The target is a dUTPase from Bacillota.

Target sequence: MHDVAKLYEVYINRELQTTKNEILNVQRLNQKILSFLHDLAEVSQDSRCYLFWEKEEPIIHQQLLEDYLSGLTMLMSIGYELRIDSIKNYNELPIATDIYSLFFKIYHSILKVQSHYSSEDYQNTIDDYFTLGFALGIQIDEILDNYQND

Starting nanobody binder, numbered sequentially along the chain: DVQLVESGGGSVQAGGSLRLSCAASGKTSSIRTAGWFRQAPGKEREGVAAGFVNFGFTYYADSVKGRFTVSLDNAENTVYLQMNSLKPEDTALYYCAAAKYYFFNLLNPKYYNYWGQGTQVTVSS

Predicted structure:
């Protein structure tokens, strides 16, 4: 079990201190979701999973990590916009061997968040996003180091 | 591909104010995070203030909270640091930094891709 719930709480409290908007802002939610979708697309390209026309090359881990952390940060900011105060801790799940299904699950669930503002769909999205990171070789200490208090 | 140039440093008496500017050029549309760091002689570089380019998420070192304000002008690709109530302890070489992604630990220099060459701020007692 990884203490991602604490990281989420720290992020939400920090964004609350810099903004004072108490009302759901649908325009801002949509902007953040589009920003997350951009980052998710960059992660998919960094994974090289669909680059069938290129020579086989290793993943550039630092580039993958940067785009992944950008997506994670924006996903937490989406949670702030939805006024979701907490998330459940991530329980280690079997890593799917079909990376395409995992990307498509995340795309589907975030679009449900956009349509229905559901905390359940949000929790599913961020859980699958953590699973994606681990499936792509991102280590938990690379995530926790990014979210250490300064 | 991104160049950062600081300006606005100088000498000022304690209690005074300065405004630093950081002009970005090149592929500036890729910048997501920007901020200010400083290094006094004999000390490690420390984060001062930073934020997300596209919305109002900012974070400040405790030593400057309430005195310094970071802000952005997207139309001019410029990041500002307004420094008020300056103290001799604020004397340092100030650096602008930027990154092409969002991240939470805004005052940690390891996450930043691009750096300026610095501008000197000297605060006399």

All structures and outcomes described here come from computation, and none has been measured experimentally.

The first design makes the substitution L106->Y in the binder's CDR3 loop, where the leucine has no consistent contact with the target. Placed in the starting sequence, it appears unfavorable to predicted binding and is not kept. The tyrosine finds no lasting partner either, and binder F57 loses its packing against target Y11, so the cost may be indirect.

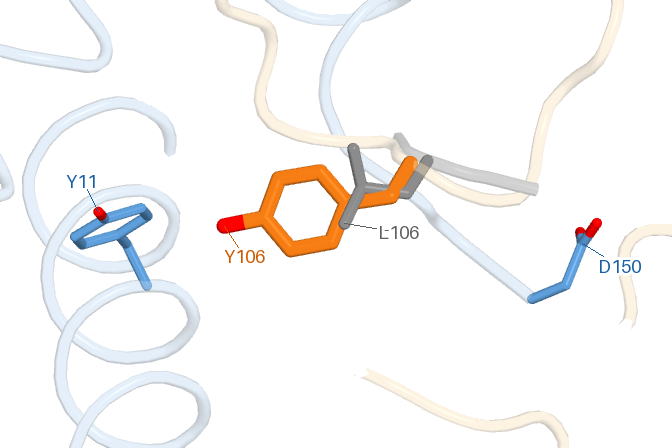
L106->Y with target Y11 and D150, showing the old side chain in gray, the new one in orange and target residues in blue. Throughout, dashed lines are the polar contacts of just the one model drawn; the text goes by what most predictions agree on, which may be fewer bonds.

Y101->F and F104->Y are made together in CDR3. Binder Y101 lies against target E66 and S70, and F104 against target V10, Y11, R14 and Y147. Computed against the starting sequence, the outcome is positive for binding, and the pair is carried forward in the working design. F101 keeps the same partners. Y104 adds packing on target N146, backbone hydrogen bonds to R14 and N146, and a side-chain hydrogen bond to R14. The hydroxyl plausibly suits a site that mixes nonpolar surface with an arginine, but neither substitution can be credited alone.

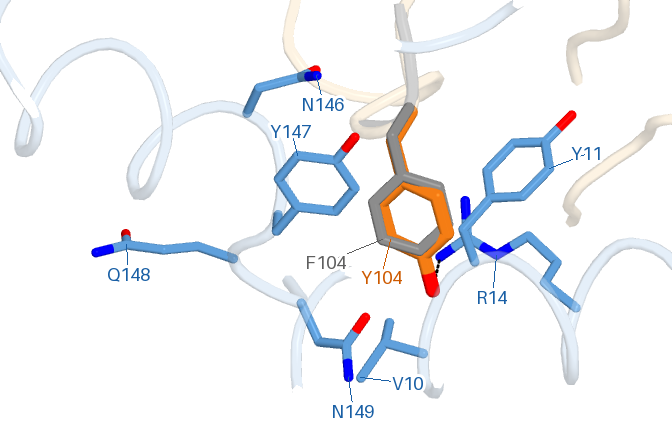
F104->Y among target V10, Y11, R14, N146 and Y147.

Y102->I replaces a CDR3 tyrosine whose ring rests on target T73 and M74 while its backbone hydrogen-bonds to target S70. The mutant is expected to bind far less avidly than the working design. Isoleucine retains those partners, but binder F55 loses target R28 and F57 loses target Y11, while binder R32 gains polar contacts with target S35 and D39. The ring may help set how the neighboring loops sit.

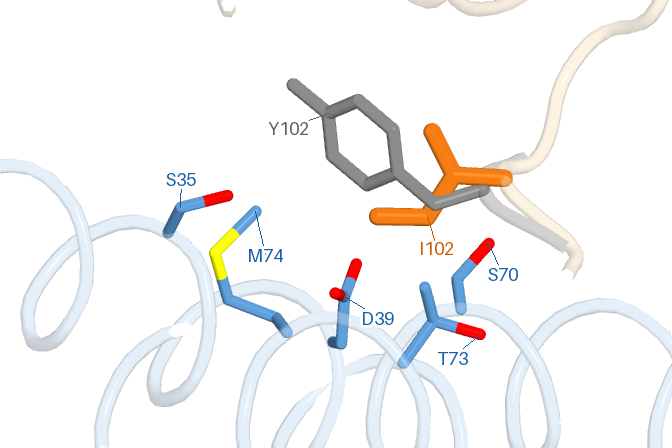
Y102->I with target S35, D39, S70, T73 and M74.

The next design combines F52->P in CDR2 with F103->V in CDR3. Binder F52 packs against target T73, whereas F103 only grazes target T73 and N146. Predicted affinity falls sharply relative to the working design, and the complex cannot be modelled reliably. Removing two rings could leave the loops unsupported, and proline could distort CDR2, but these effects are not separable here.

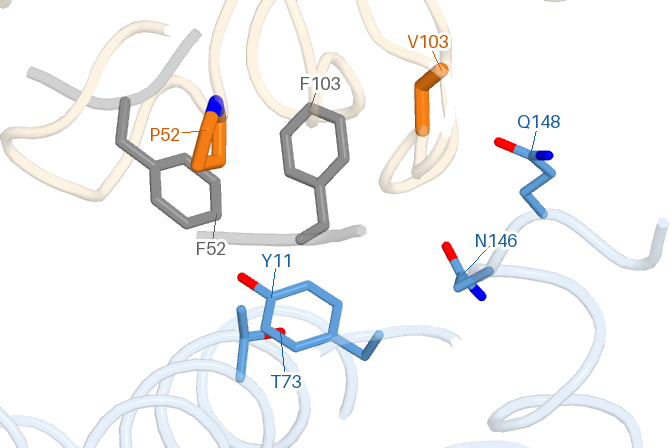
F52->P and F103->V with target Y11, T73, N146 and Q148.

Y102->F, which removes the hydroxyl from the ring lying on target T73 and M74, is paired with F103->V at the margin of target T73 and N146. In the working design, this pair seems highly unfavorable to computed binding. No dependable binding geometry emerges. F103->V is shared with the previous design and is therefore a suspect, although a role for the Y102 hydroxyl is not excluded.

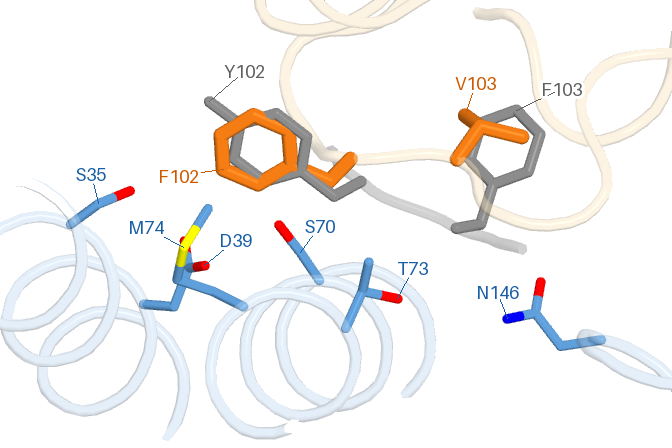
Y102->F and F103->V with target S70, T73, M74 and N146.

T58->D changes a CDR2 residue in faint contact with target R14 and T18, and Y104->F removes the binder hydroxyl that bonds to target R14. Against the working design, the computed result is negative for binding. D58 packs against target T18, and F104 keeps the packing and backbone bonds of the tyrosine. The side-chain bond to R14 is gone, as is the contact between binder F57 and target Y11, and either loss could contribute.

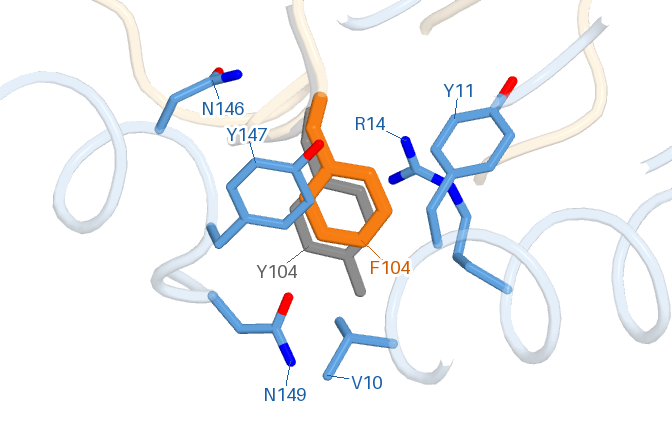
Y104->F among target V10, Y11, R14, N146 and Y147.

T58->V exchanges the hydroxyl of the same binder threonine, on the fringe of target R14 and T18, for a methyl group. The mutant is predicted to bind much less avidly than the working design. Valine only brushes T18, while the adjacent binder F57 trades target Y11 for T18. Threonine may help orient F57, though its own sparse contacts do not explain so large an effect.

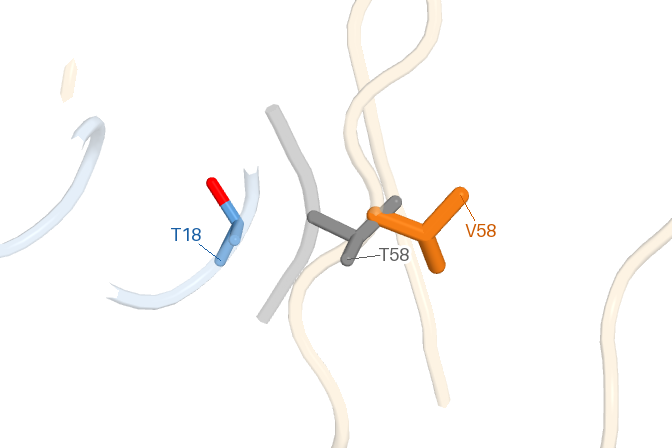
T58->V beside target T18.

Y111->V shortens a CDR3 residue that lies against target N146 and hydrogen-bonds to its backbone. Modelled affinity is greatly decreased relative to the working design. The binder's placement becomes uncertain, so no new contacts can be assigned. Valine has neither the reach nor the hydroxyl of tyrosine and probably cannot hold this end of the target helix.

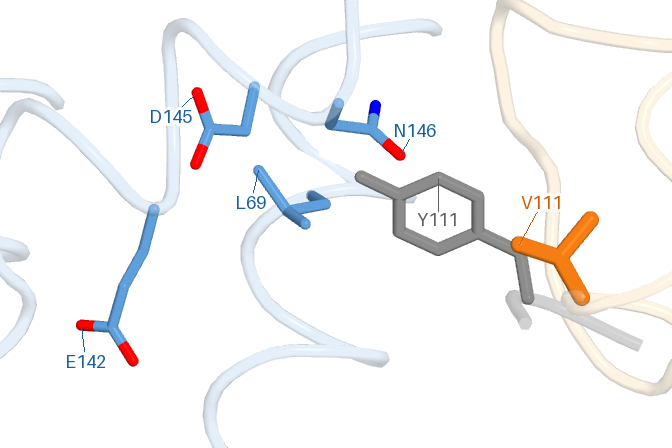
Y111->V with target L69, E142, D145 and N146.

N54->Q lengthens a CDR2 side chain that has no persistent contact with the target. In the working design, it appears favorable to predicted binding, and it is carried forward. Q54 just reaches target Q31, and the neighboring binder F55 now packs against that residue too. The extra methylene preserves the polar amide, and the benefit may come mostly from better seating of F55.

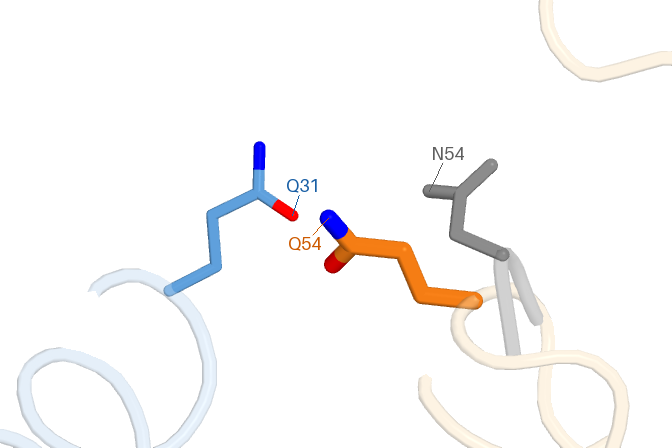
N54->Q beside target Q31.

F101->Q and Y102->K replace adjacent binder rings, the first lying on target E66 and S70 and the second on target T73 and M74. Compared with the working design, now containing Q54, the computed outcome is strongly negative for binding. No trustworthy model of the complex results. Flexible polar side chains probably cover this helix face poorly, even with acidic target residues near the lysine.

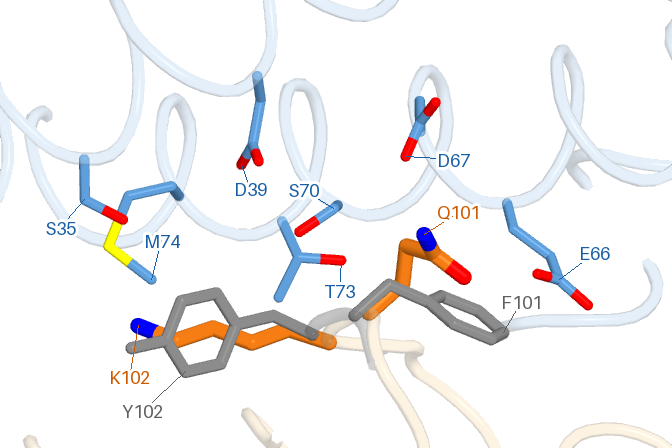
F101->Q and Y102->K, laid onto the working design's pose, with target D39, E66, S70, T73 and M74.

T58->S keeps the hydroxyl but removes the methyl group of the binder threonine that skims target R14 and T18. This mutant is expected to bind far more weakly than the working design. Serine remains marginally in touch with T18, but binder F57 loses target Y11, and Y104 loses its side-chain bond to target R14. Designs with aspartate, valine and serine here all lose the same F57 contact, suggesting that threonine's branching and hydroxyl together maintain the local structure.

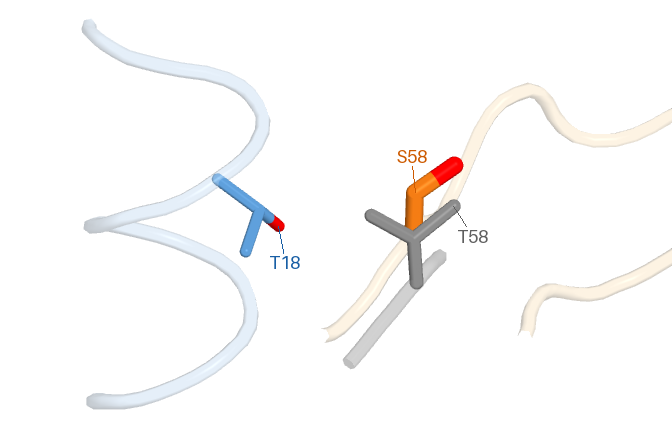
T58->S beside target T18.

F57->W enlarges the CDR2 ring that sits against target Y11, R14 and E15. Predicted affinity drops steeply relative to the working design. Tryptophan keeps Y11 and R14 but gives up E15. The larger indole may fit this helix surface less well, although one lost partner is an incomplete explanation for the size of the drop.

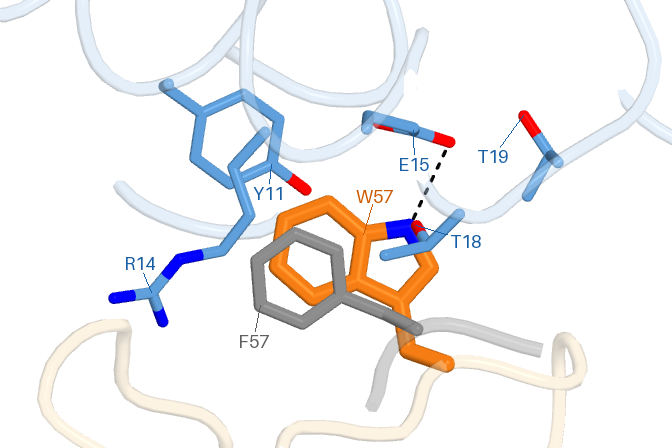
F57->W with target Y11, R14, E15, T18 and T19.

F103->I alters, on its own, the CDR3 ring that makes only glancing contact with target T73 and N146. Placed in the working design, it seems very unfavorable to modelled binding. The bound arrangement is no longer well defined, as in both designs with valine here. Direct contacts do not account for this, and the phenylalanine may instead support a loop shape that beta-branched residues cannot.

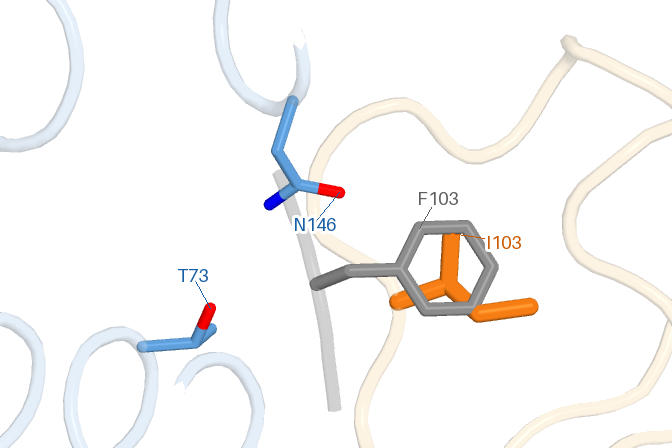
F103->I with target T73 and N146.

Y104->T puts a small residue in place of the binder ring surrounded by target V10, Y11, R14, N146 and Y147. The computed effect on binding is negative against the working design. Threonine keeps the backbone hydrogen bonds, adds a bond to the target N146 backbone, and touches target Y11, T73 and Y147. It gives up packing on V10, R14 and N146 and the side-chain bond to R14, so it probably fills the site too little.

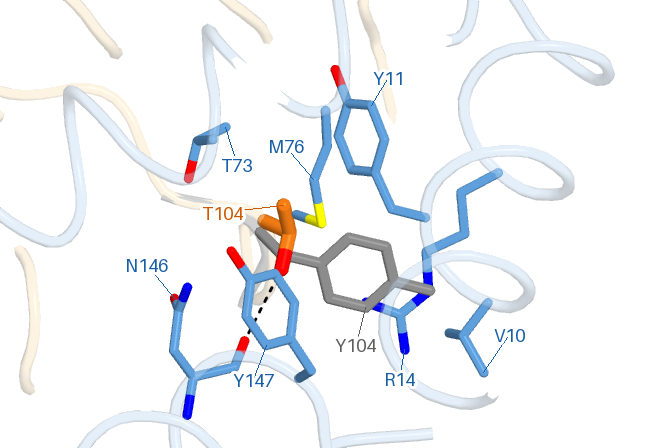
Y104->T among target V10, Y11, R14, T73, N146 and Y147.

F52->D introduces a charge where a CDR2 ring meets target T73. The mutant is predicted to bind much less avidly than the working design, and it cannot be placed on the target with confidence. The loss of nonpolar bulk is a likely cause, perhaps compounded by the cost of burying a carboxylate.

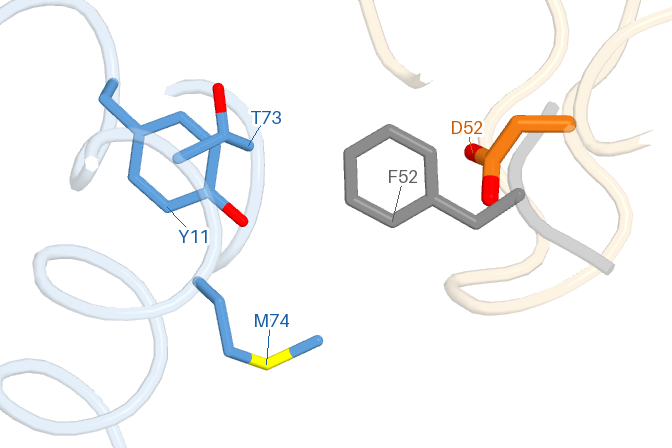
F52->D with target Y11, T73 and M74.

F52->S replaces that same ring on target T73 with a small, neutral side chain. Computed affinity is again far below that of the working design. Serine makes no stable target contact, binder F55 loses target Q31, and target R14 loses both the packing of binder F57 and the side-chain bond from Y104. Charge alone therefore cannot explain the sensitivity of this position, and F52 more likely braces the surrounding aromatic residues.

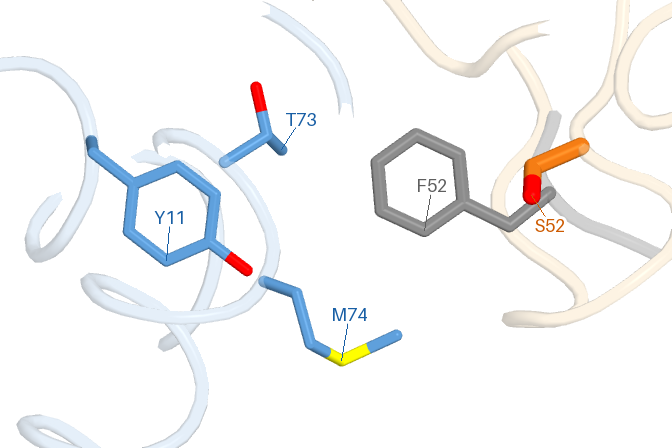
F52->S with target Y11, T73 and M74.

Y102->N removes the binder ring on target T73 and M74, while Y104->F removes the hydroxyl bonded to target R14. In the working design, the pair appears strongly unfavorable to predicted binding. N102 loses M74 and the backbone-to-backbone bond with target S70. F104 leaves target V10 and R14, picks up L7, L72, T73 and M76, and loses its backbone hydrogen bonds. CDR3 seems to settle differently, with new nonpolar contacts failing to compensate, but the shift cannot be assigned to one substitution.

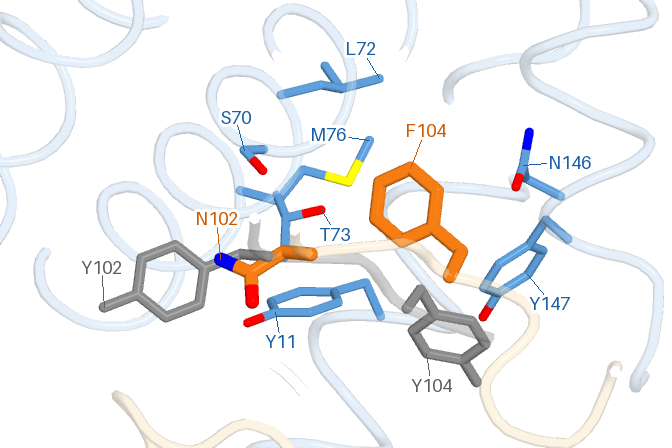
Y102->N and Y104->F with target Y11, S70, L72, T73, M76, N146 and Y147.

The best design overall carries N54->Q, Y101->F and F104->Y. It is predicted to bind far better than the starting nanobody, and its interface is modelled with confidence.

Final sequence: DVQLVESGGGSVQAGGSLRLSCAASGKTSSIRTAGWFRQAPGKEREGVAAGFVQFGFTYYADSVKGRFTVSLDNAENTVYLQMNSLKPEDTALYYCAAAKFYFYNLLNPKYYNYWGQGTQVTVSS

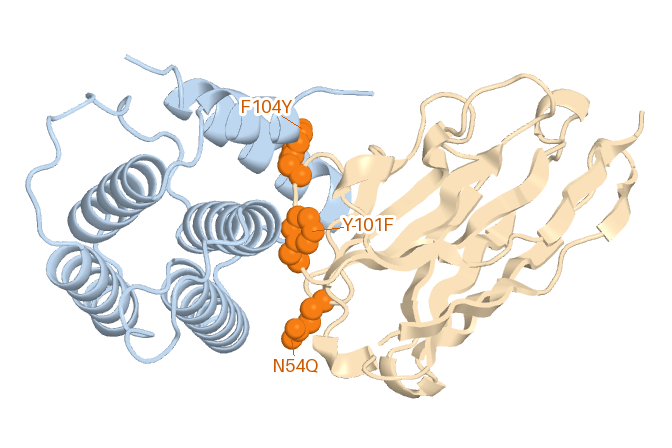
The whole final complex, with the target in pale blue, the binder in pale orange and the side chains changed by N54->Q, Y101->F and F104->Y as orange spheres.

The predictions favor a binder that covers this target's helices with aromatic rings and secures them with hydrogen bonds. In CDR3, that means F101 against target E66 and S70, Y102 against target T73 and M74 with its backbone bonded to S70, and Y104 among target V10, Y11, R14, N146 and Y147 with its hydroxyl bonded to R14. Binder N105 and Y111 hydrogen-bond to target N146, K110 forms a salt bridge with target D145, and N113 bonds to target E66, although of these four only Y111 is tested. In CDR2, the favored arrangement has F52 on target T73, F57 on target Y11, R14 and E15, and glutamine at 54, next to an F55 that spans target R28, Q31, K32 and M74.

The predictions also favor retaining binder T58 and F103, which hardly contact the target yet tolerate none of the replacements tried. They argue against giving up the rings at binder positions 52, 102, 103, 104 and 111, enlarging F57 to tryptophan, or placing tyrosine at 106.